# Antibody contacts on a Tol-pal thioesterase

The target was the Tol-pal system-associated acyl-CoA thioesterase from Pseudomonadota: MATVSLLQAQFSWPIRVYYEDTDSGGVVYHSNYLNFMERARTEWLRSLGYEQTLLKDQLGVLFVVHDLSITYQRPAKFNDELNVECRLNKIGRSSLQFEQVIKRGTETLSKALVGVVCIDAEQFKPVSIPAQMKAKMEKL

Starting Fv, with heavy (HC) and light (LC) chains each numbered sequentially: VH: EVQLVESGGGLVQPGGSLRLSCAASGFTISDYYMHWVRQAPGKGLEWVAYIRPDSGSTSYADSVKGRFTISADTSKNTAYLQMNSLRAEDTAVYYCARGKSRLISAMAYWGQGTLVTVSS VL: DIQMTQSPSSLSASVGDRVTITCRASQSIGDDLAWYQQKPGKAPKLLIYSADELQSGVPSRFSGSRSGTDFTLTISSLQPEDFATYYCQQDYWFFYPSTFGQGTKVEIK

Predicted complex (target, then binder):
Amino acid sequence: MATVSLLQAQFSWPIRVYYEDTDSGGVVYHSNYLNFMERARTEWLRSLGYEQTLLKDQLGVLFVVHDLSITYQRPAKFNDELNVECRLNKIGRSSLQFEQVIKRGTETLSKALVGVVCIDAEQFKPVSIPAQMKAKMEKL
Amino acid sequence: EVQLVESGGGLVQPGGSLRLSCAASGFTISDYYMHWVRQAPGKGLEWVAYIRPDSGSTSYADSVKGRFTISADTSKNTAYLQMNSLRAEDTAVYYCARGKSRLISAMAYWGQGTLVTVSS
Amino acid sequence: DIQMTQSPSSLSASVGDRVTITCRASQSIGDDLAWYQQKPGKAPKLLIYSADELQSGVPSRFSGSRSGTDFTLTISSLQPEDFATYYCQQDYWFFYPSTFGQGTKVEIK
């Protein structure tokens, strides 16, 4: 594979839709798309070597969603195999901007722009992203 | 050496259209935010639009939304600004600018600008 | 839209003076604020990004700071080459179009 520099910008996480994710008709409720996207962001961060519990305990920080815009194009259904894509588009002092897409095969079901803020775990106020983390993210 | 060269400016009547080009060299535009910024004669800076060519994500100033379209052709390493329904207040020097890095959109590199005059 | 109110609109100062320029956002923008310098007939030049990060090649006499929604560009000791117009720009998140302040013209006495 000759395109190594772009592969790390296109993280993907598999999710199987279970009944708990759906309404009585087997269609995923719109808020659960956000849960799928949160799982993908969590696994993206883990893939960089950062367990969120250790971030809290050792670095004193948490990441929380501040802004979100989502578009629903086609319904996801019970037993679908989904891929939740996660791409970091922008990094600020305290913020990360993600573009996330949920696909079934090649079919796009939903897209979102997700703003995440690094906060102090004790005071719940915005703080700088730890320098080591920022350096890793900037190398992507 | 990073270079941005704007072209396509000129005189156009109100209601007309014009397409600006920003030819980039020394870097691959798909890796960066690409911006257009304009400056009316004797006036301050006005941000117009950006595109992120790798994803196609765009944003526009309210003053141009619906009339202007930013695009990119990564095979030509060129960004474009299609300007439709031009008005006299669109008269300005139009700058192309590149973000500092893949993830930092602050405009670290600028072209020299191309003049657009909208006049009857 | 997020409005950026820049003050003063112009100022005159002597070489060696400490100069401050203020930019206020109409709502919270975190640290997503950049400062630019523009000399007559030239394209703008980035000075500061992320409110207080100095751009490569910019002299250390330039600094930025933030207090809430108020942002300050400081030139600690004004030099003759600092005659220019200065602009702040917010780049707060993809939900909001970016906007510039009106500009501050700095003249050397």

Every structure and outcome here was computed, and none was measured in a lab.

## The light chain along the target's strands

The first mutant was LC Tyr92Glu/Phe95Trp, in CDR-L3. LC Tyr92 had grazed target His66 and Lys90, while LC Phe95 lay against target Asp67, Leu68 and Ser69. Binding was expected to increase greatly, and this mutant became the parent. In a shifted pose, LC Glu92 made a backbone hydrogen bond to target Lys90, and LC Trp95 covered target Gln97, Leu113, Val114 and Gly115. The larger ring may have suited that flat strand surface, though neither swap was tested alone.

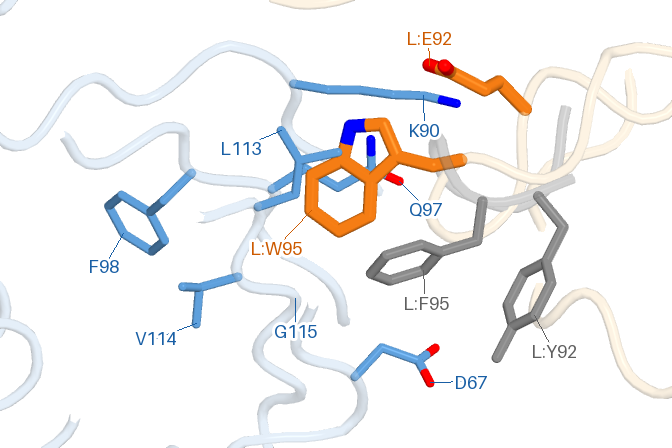
LC Tyr92Glu/Phe95Trp near target Lys90, Gln97 and Leu113, with old side chains gray, new ones orange and target residues blue. Throughout, dashed lines are the polar contacts of just the one model drawn; only those that persist from model to model count as bonds in the text.

LC Gly30Leu added a side chain where CDR-L1 had no stable contact. For predicted binding, it was inconsequential, and the parent stayed. The leucine reached target Val117 and Pro126, but this hydrophobic contact apparently added little.

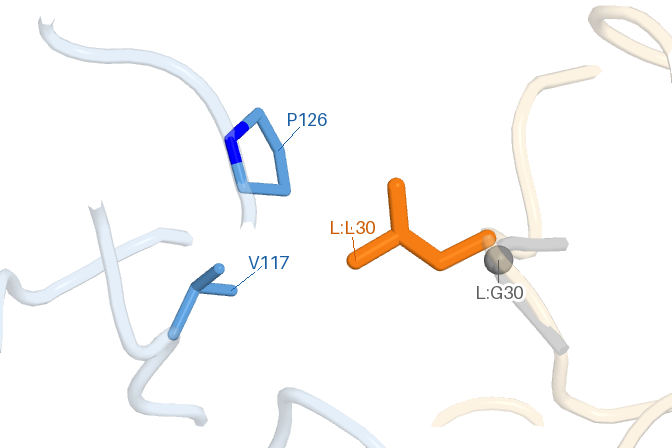
LC Gly30Leu with target Val117 and Pro126.

LC Trp95Leu removed the ring covering target Gln97 and Leu113 through Gly115. The predictions showed a large regression from the parent. Leucine kept target Leu113 but otherwise settled against target Asp67 through Ser69, and LC Phe94 lost target Gln97. A broad ring probably fitted here better than a branched chain.

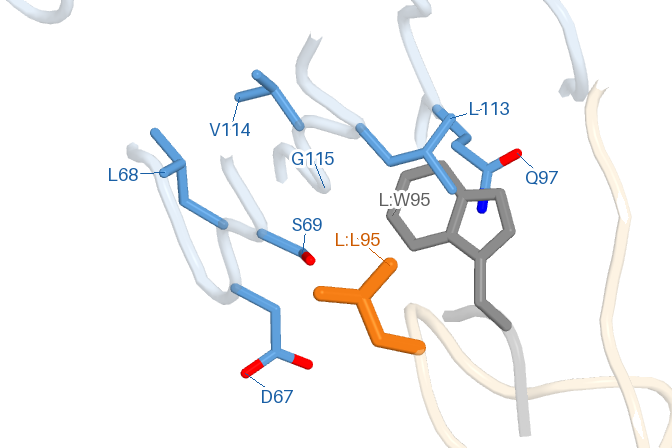
LC Trp95Leu with target Asp67 through Ser69, Gln97 and Leu113 through Gly115.

## Around target Glu99, Lys90 and Arg93

In HC Asp54Ile/Ser57Tyr/Ser105Val, the original serine at 57 had hydrogen-bonded to target Glu99, and the residues at 54 and 105 had brushed target Arg87 and Lys90, respectively. The expected effect on affinity was strongly detrimental. HC Ile54 met target Leu7, HC Tyr57 met target Leu113, and HC Val105 met target Lys90. Both HC Ser55 and position 57 lost their bonds to target Glu99, suggesting that added packing was a poor trade for polar partners.

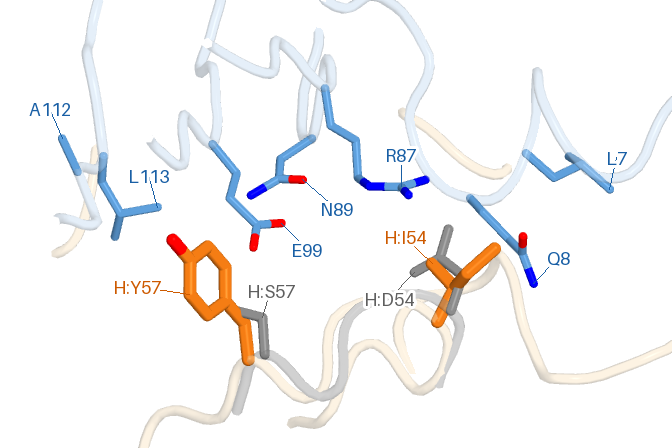
HC Asp54Ile/Ser57Tyr with target Leu7, Arg87, Glu99 and Leu113.

LC Gly30Leu/Asp52Trp changed two residues without lasting target contacts. Afterward, modelled affinity was about the same, so the parent was kept. LC Leu30 again found target Val117 and Pro126, and LC Trp52 rested on target Arg93. LC Trp95 also traded target Gln97 for Asp67 through Ser69, so its Gln97 contact seemed dispensable.

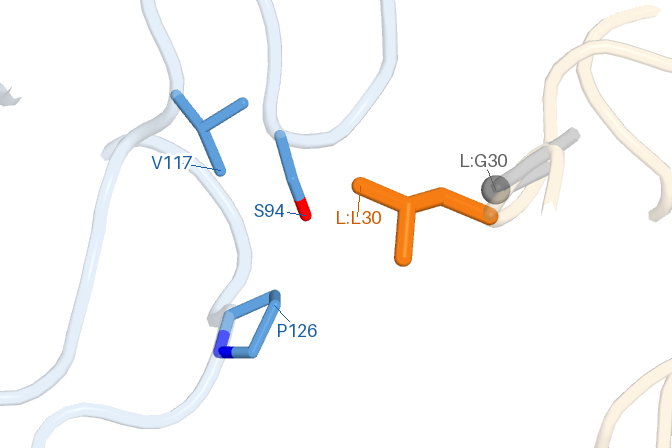
LC Gly30Leu with target Ser94, Val117 and Pro126.

The next mutant combined HC Ser57Phe with LC Phe94His. The serine had bonded to target Glu99. The phenylalanine had spanned target His66, Asp67, Ser95, Gln97, Gly115 and Val117, with a backbone hydrogen bond to Gln97. Predicted binding went down sharply. No reliable pose emerged, so new contacts could not be read. Losing a hydroxyl, making a well-packed ring polar, or both could have been responsible.

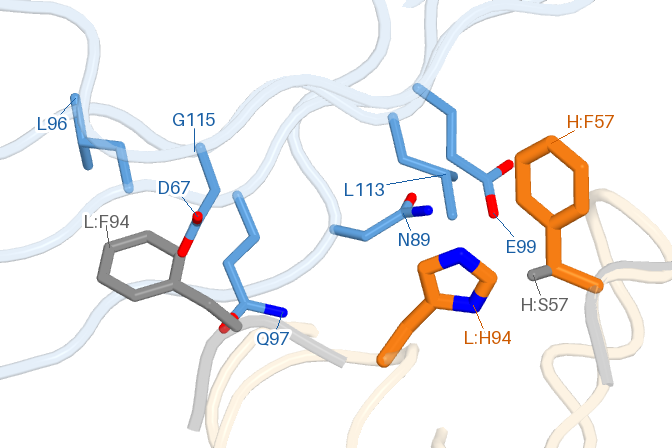
HC Ser57Phe and LC Phe94His laid onto the parent's pose, near target Asp67, Gln97 and Glu99.

HC Asp31Glu with LC Gly30Leu/Glu53Asp altered three positions that had no consistent hold on the target. Binding was expected to increase, and all three swaps entered the parent. LC Asp53 formed a salt bridge with target Arg93, LC Leu30 lay on target Val117 and Pro126, and HC Glu31 remained unengaged. Since the leucine alone had been neutral, the shorter acid's bridge was a plausible but unisolated cause.

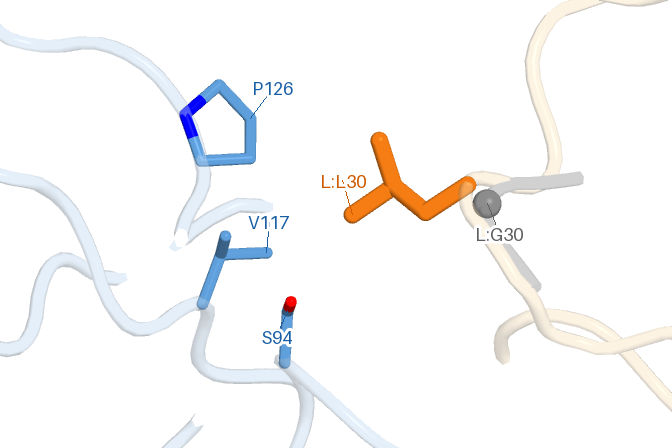
LC Gly30Leu beside target Ser94, Val117 and Pro126.

## The target's backbone and the Arg87 to Ile91 strand

HC Glu31Gln/Tyr33Glu/Arg102Phe replaced a free glutamate, a tyrosine bonded to the backbone of target Asn89, and an arginine that leaned on target Leu140 and bonded to its backbone. For predicted binding, this was very harmful. HC Gln31 reached target Leu7, but HC Glu33 found no partner and HC Phe102 only skimmed target Leu88 and Asn89. The lost backbone bonds probably mattered, since a phenyl ring cannot replace arginine's hydrogen-bond donors.

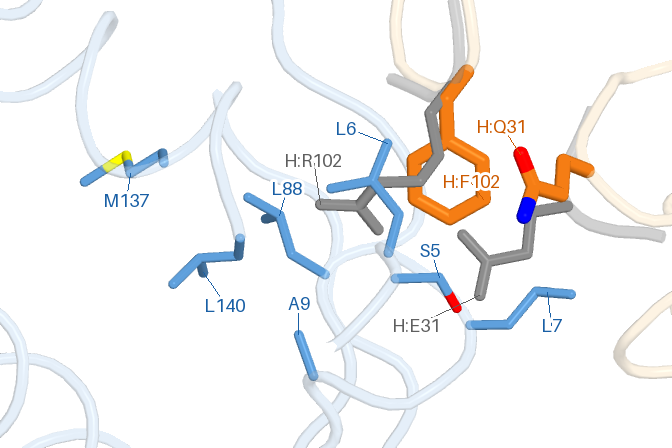
HC Glu31Gln/Arg102Phe with target Leu7, Leu88 and Leu140.

HC Ser55Lys with LC Phe94Tyr changed a serine loosely near target Arg87 and Glu99, and the broadly packed CDR-L3 phenylalanine. The modelled result fell far below the parent. HC Lys55 bonded to target Asn89 but brought positive charge beside target Arg87. LC Tyr94 packed against only target Gln97 and Leu113, and HC Ser57 lost target Glu99. Repulsion and a poorly accommodated hydroxyl were both possible causes.

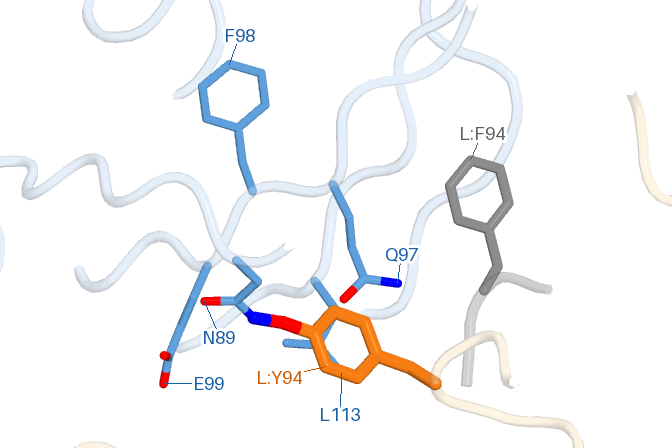
LC Phe94Tyr near target Gln97, Glu99 and Leu113, with the parent laid onto the new pose.

HC Leu103Asp/Ser105Glu came with LC Ser50Gln. HC Leu103 had lain along target Leu88 through Ile91, pairing backbones with Ile91. HC Ser105 had grazed target Lys90, and LC Ser50 had made a backbone hydrogen bond to target Arg93. The computed effect on affinity was severely detrimental. The antibody took a different pose, with HC Asp103 at target Ser128, HC Glu105 bridging target Arg93, and LC Gln50 at target Lys125 and Pro126. Charging a hydrophobic anchor may have dislodged it.

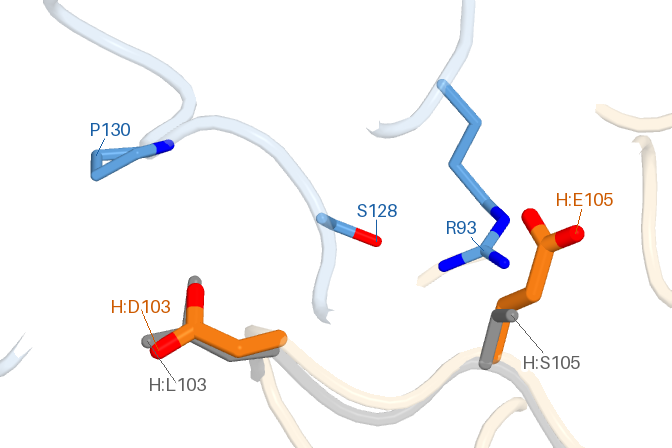
HC Leu103Asp/Ser105Glu with target Arg93, Ser128 and Pro130, the parent laid onto the new pose.

## The light chain from target His66 to Gln97

HC Arg52Asn with LC Asp91Lys/Glu92Asp changed an arginine bonded to the backbone of target Asn89 and two acids making backbone hydrogen bonds to target Lys90. Afterward, predicted affinity was much lower. The pose shifted, HC Asn52 and LC Lys91 had no steady partners, and LC Asp92 scarcely reached target Lys90. Shorter side chains and a lysine facing another lysine could each have contributed.

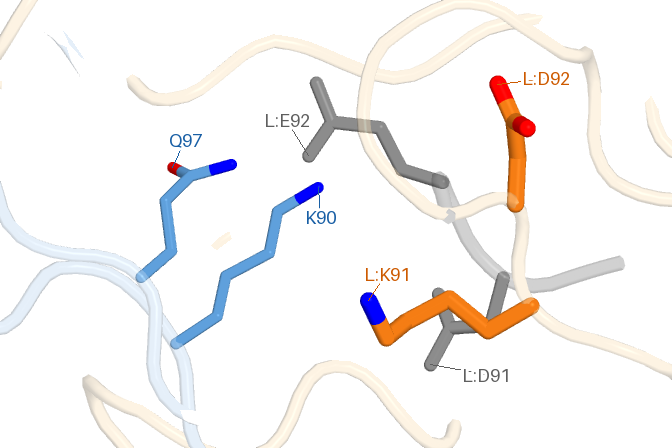
LC Asp91Lys/Glu92Asp with target Lys90 and Gln97.

LC Asp31Glu/Trp95Val lengthened an acid salt-bridged to target Arg93 and shrank the ring over target Leu113 through Gly115. Modelled binding went down. In a shifted pose, LC Glu31 exchanged the bridge for hydrogen bonds to target Arg93 and Ser94, while LC Val95 merely brushed target Ser69. This echoed the earlier leucine result at position 95, although the lost bridge might also have counted.

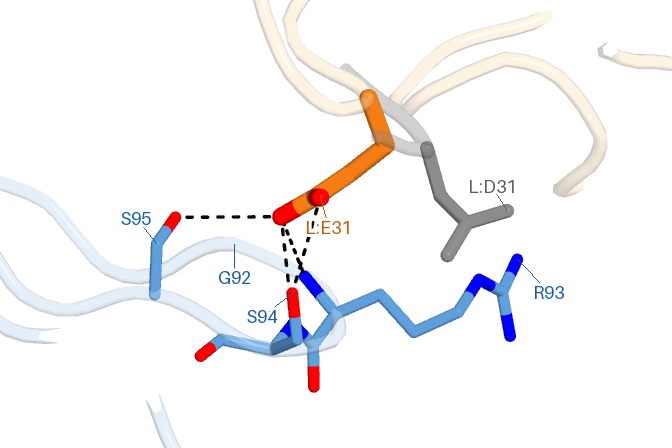
LC Asp31Glu with target Gly92 through Ser95.

LC Asp32Ser/Asp91Ile removed two acids that engaged target Lys90, through a salt bridge and a backbone hydrogen bond, respectively. Binding was expected to decrease steeply. LC Ser32 hardly met target Ser95, and LC Ile91 only grazed target Lys90. LC Glu92 took over the bridge, but one acid apparently could not stand in for the cluster. HC Ser57 also lost target Glu99.

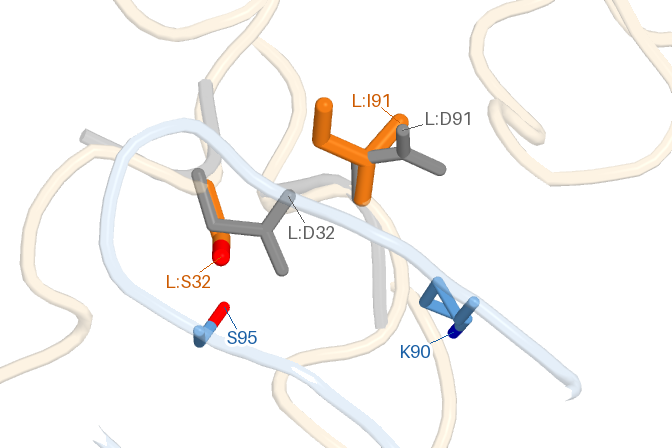
LC Asp32Ser/Asp91Ile with target Lys90 and Ser95.

LC Trp93Phe trimmed a ring in only glancing contact with target His66, Ser95 and Gln97. For predicted binding, the swap was beneficial, and it was carried forward. LC Phe93 packed against target His66, and HC Arg102 regained a bond to the backbone of target Leu88. The smaller ring probably seated more easily. LC Asp32 lost its bridge to target Lys90, so that particular pairing appeared not to be essential.

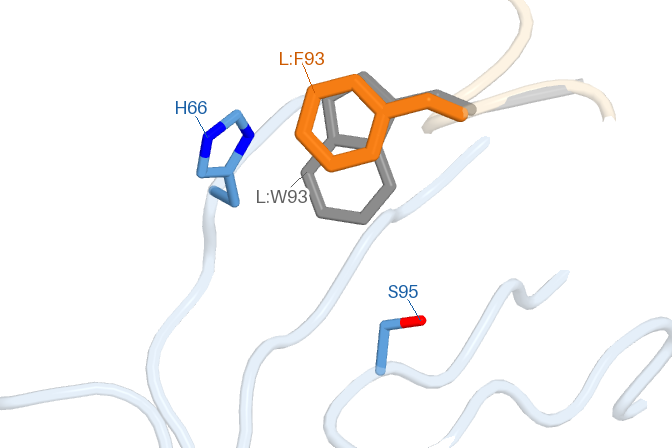
LC Trp93Phe with target His66 and Ser95.

## What the target wants from a binder

The best design carried HC Asp31Glu and LC Gly30Leu/Glu53Asp/Tyr92Glu/Trp93Phe/Phe95Trp. It had a confidently modelled interface and was predicted to bind far better than the start.

Its sequence: VH: EVQLVESGGGLVQPGGSLRLSCAASGFTISEYYMHWVRQAPGKGLEWVAYIRPDSGSTSYADSVKGRFTISADTSKNTAYLQMNSLRAEDTAVYYCARGKSRLISAMAYWGQGTLVTVSS VL: DIQMTQSPSSLSASVGDRVTITCRASQSILDDLAWYQQKPGKAPKLLIYSADDLQSGVPSRFSGSRSGTDFTLTISSLQPEDFATYYCQQDEFFWYPSTFGQGTKVEIK

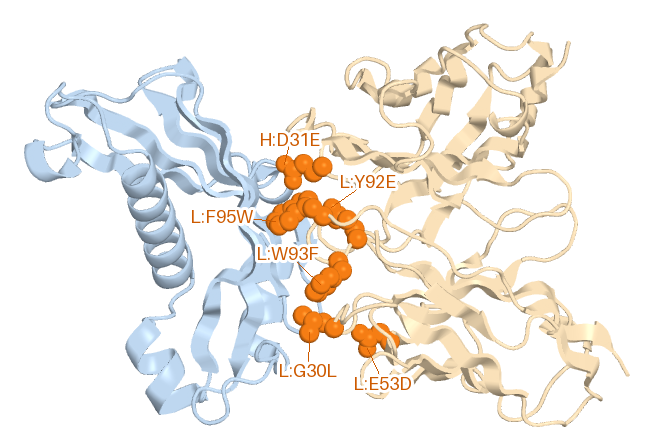
The final complex, with the target pale blue, the binder pale orange and side chains differing from the start as orange spheres.

The predictions favored fitted aromatics over the target's strands: LC Phe93 at His66, LC Phe94 across Ser95, Gln97 and Val117, and LC Trp95 over Leu113 through Gly115. They also favored acids around the target's positive charges, with LC positions 32, 91 and 92 near Lys90 and LC positions 31 and 53 at Arg93. LC positions 30 and 52 tolerated added bulk without predicted gain.

On the heavy chain, they favored keeping Leu103 along target Leu88 through Ile91, Tyr33 and Arg52 around target Asn89 and Lys90, and Arg102 at the backbone of target Leu88 and Leu140. Small polar residues suited the neighboring patch, with HC Asp54 at target Arg87 and HC Ser55 and Ser57 at target Glu99.

The clearest thing to avoid was an aliphatic residue at LC position 95. Evidence from combined swaps also argued against polar rings at LC position 94, bulk at HC position 57, charge at HC position 103, and lysines facing target Arg87 or Lys90.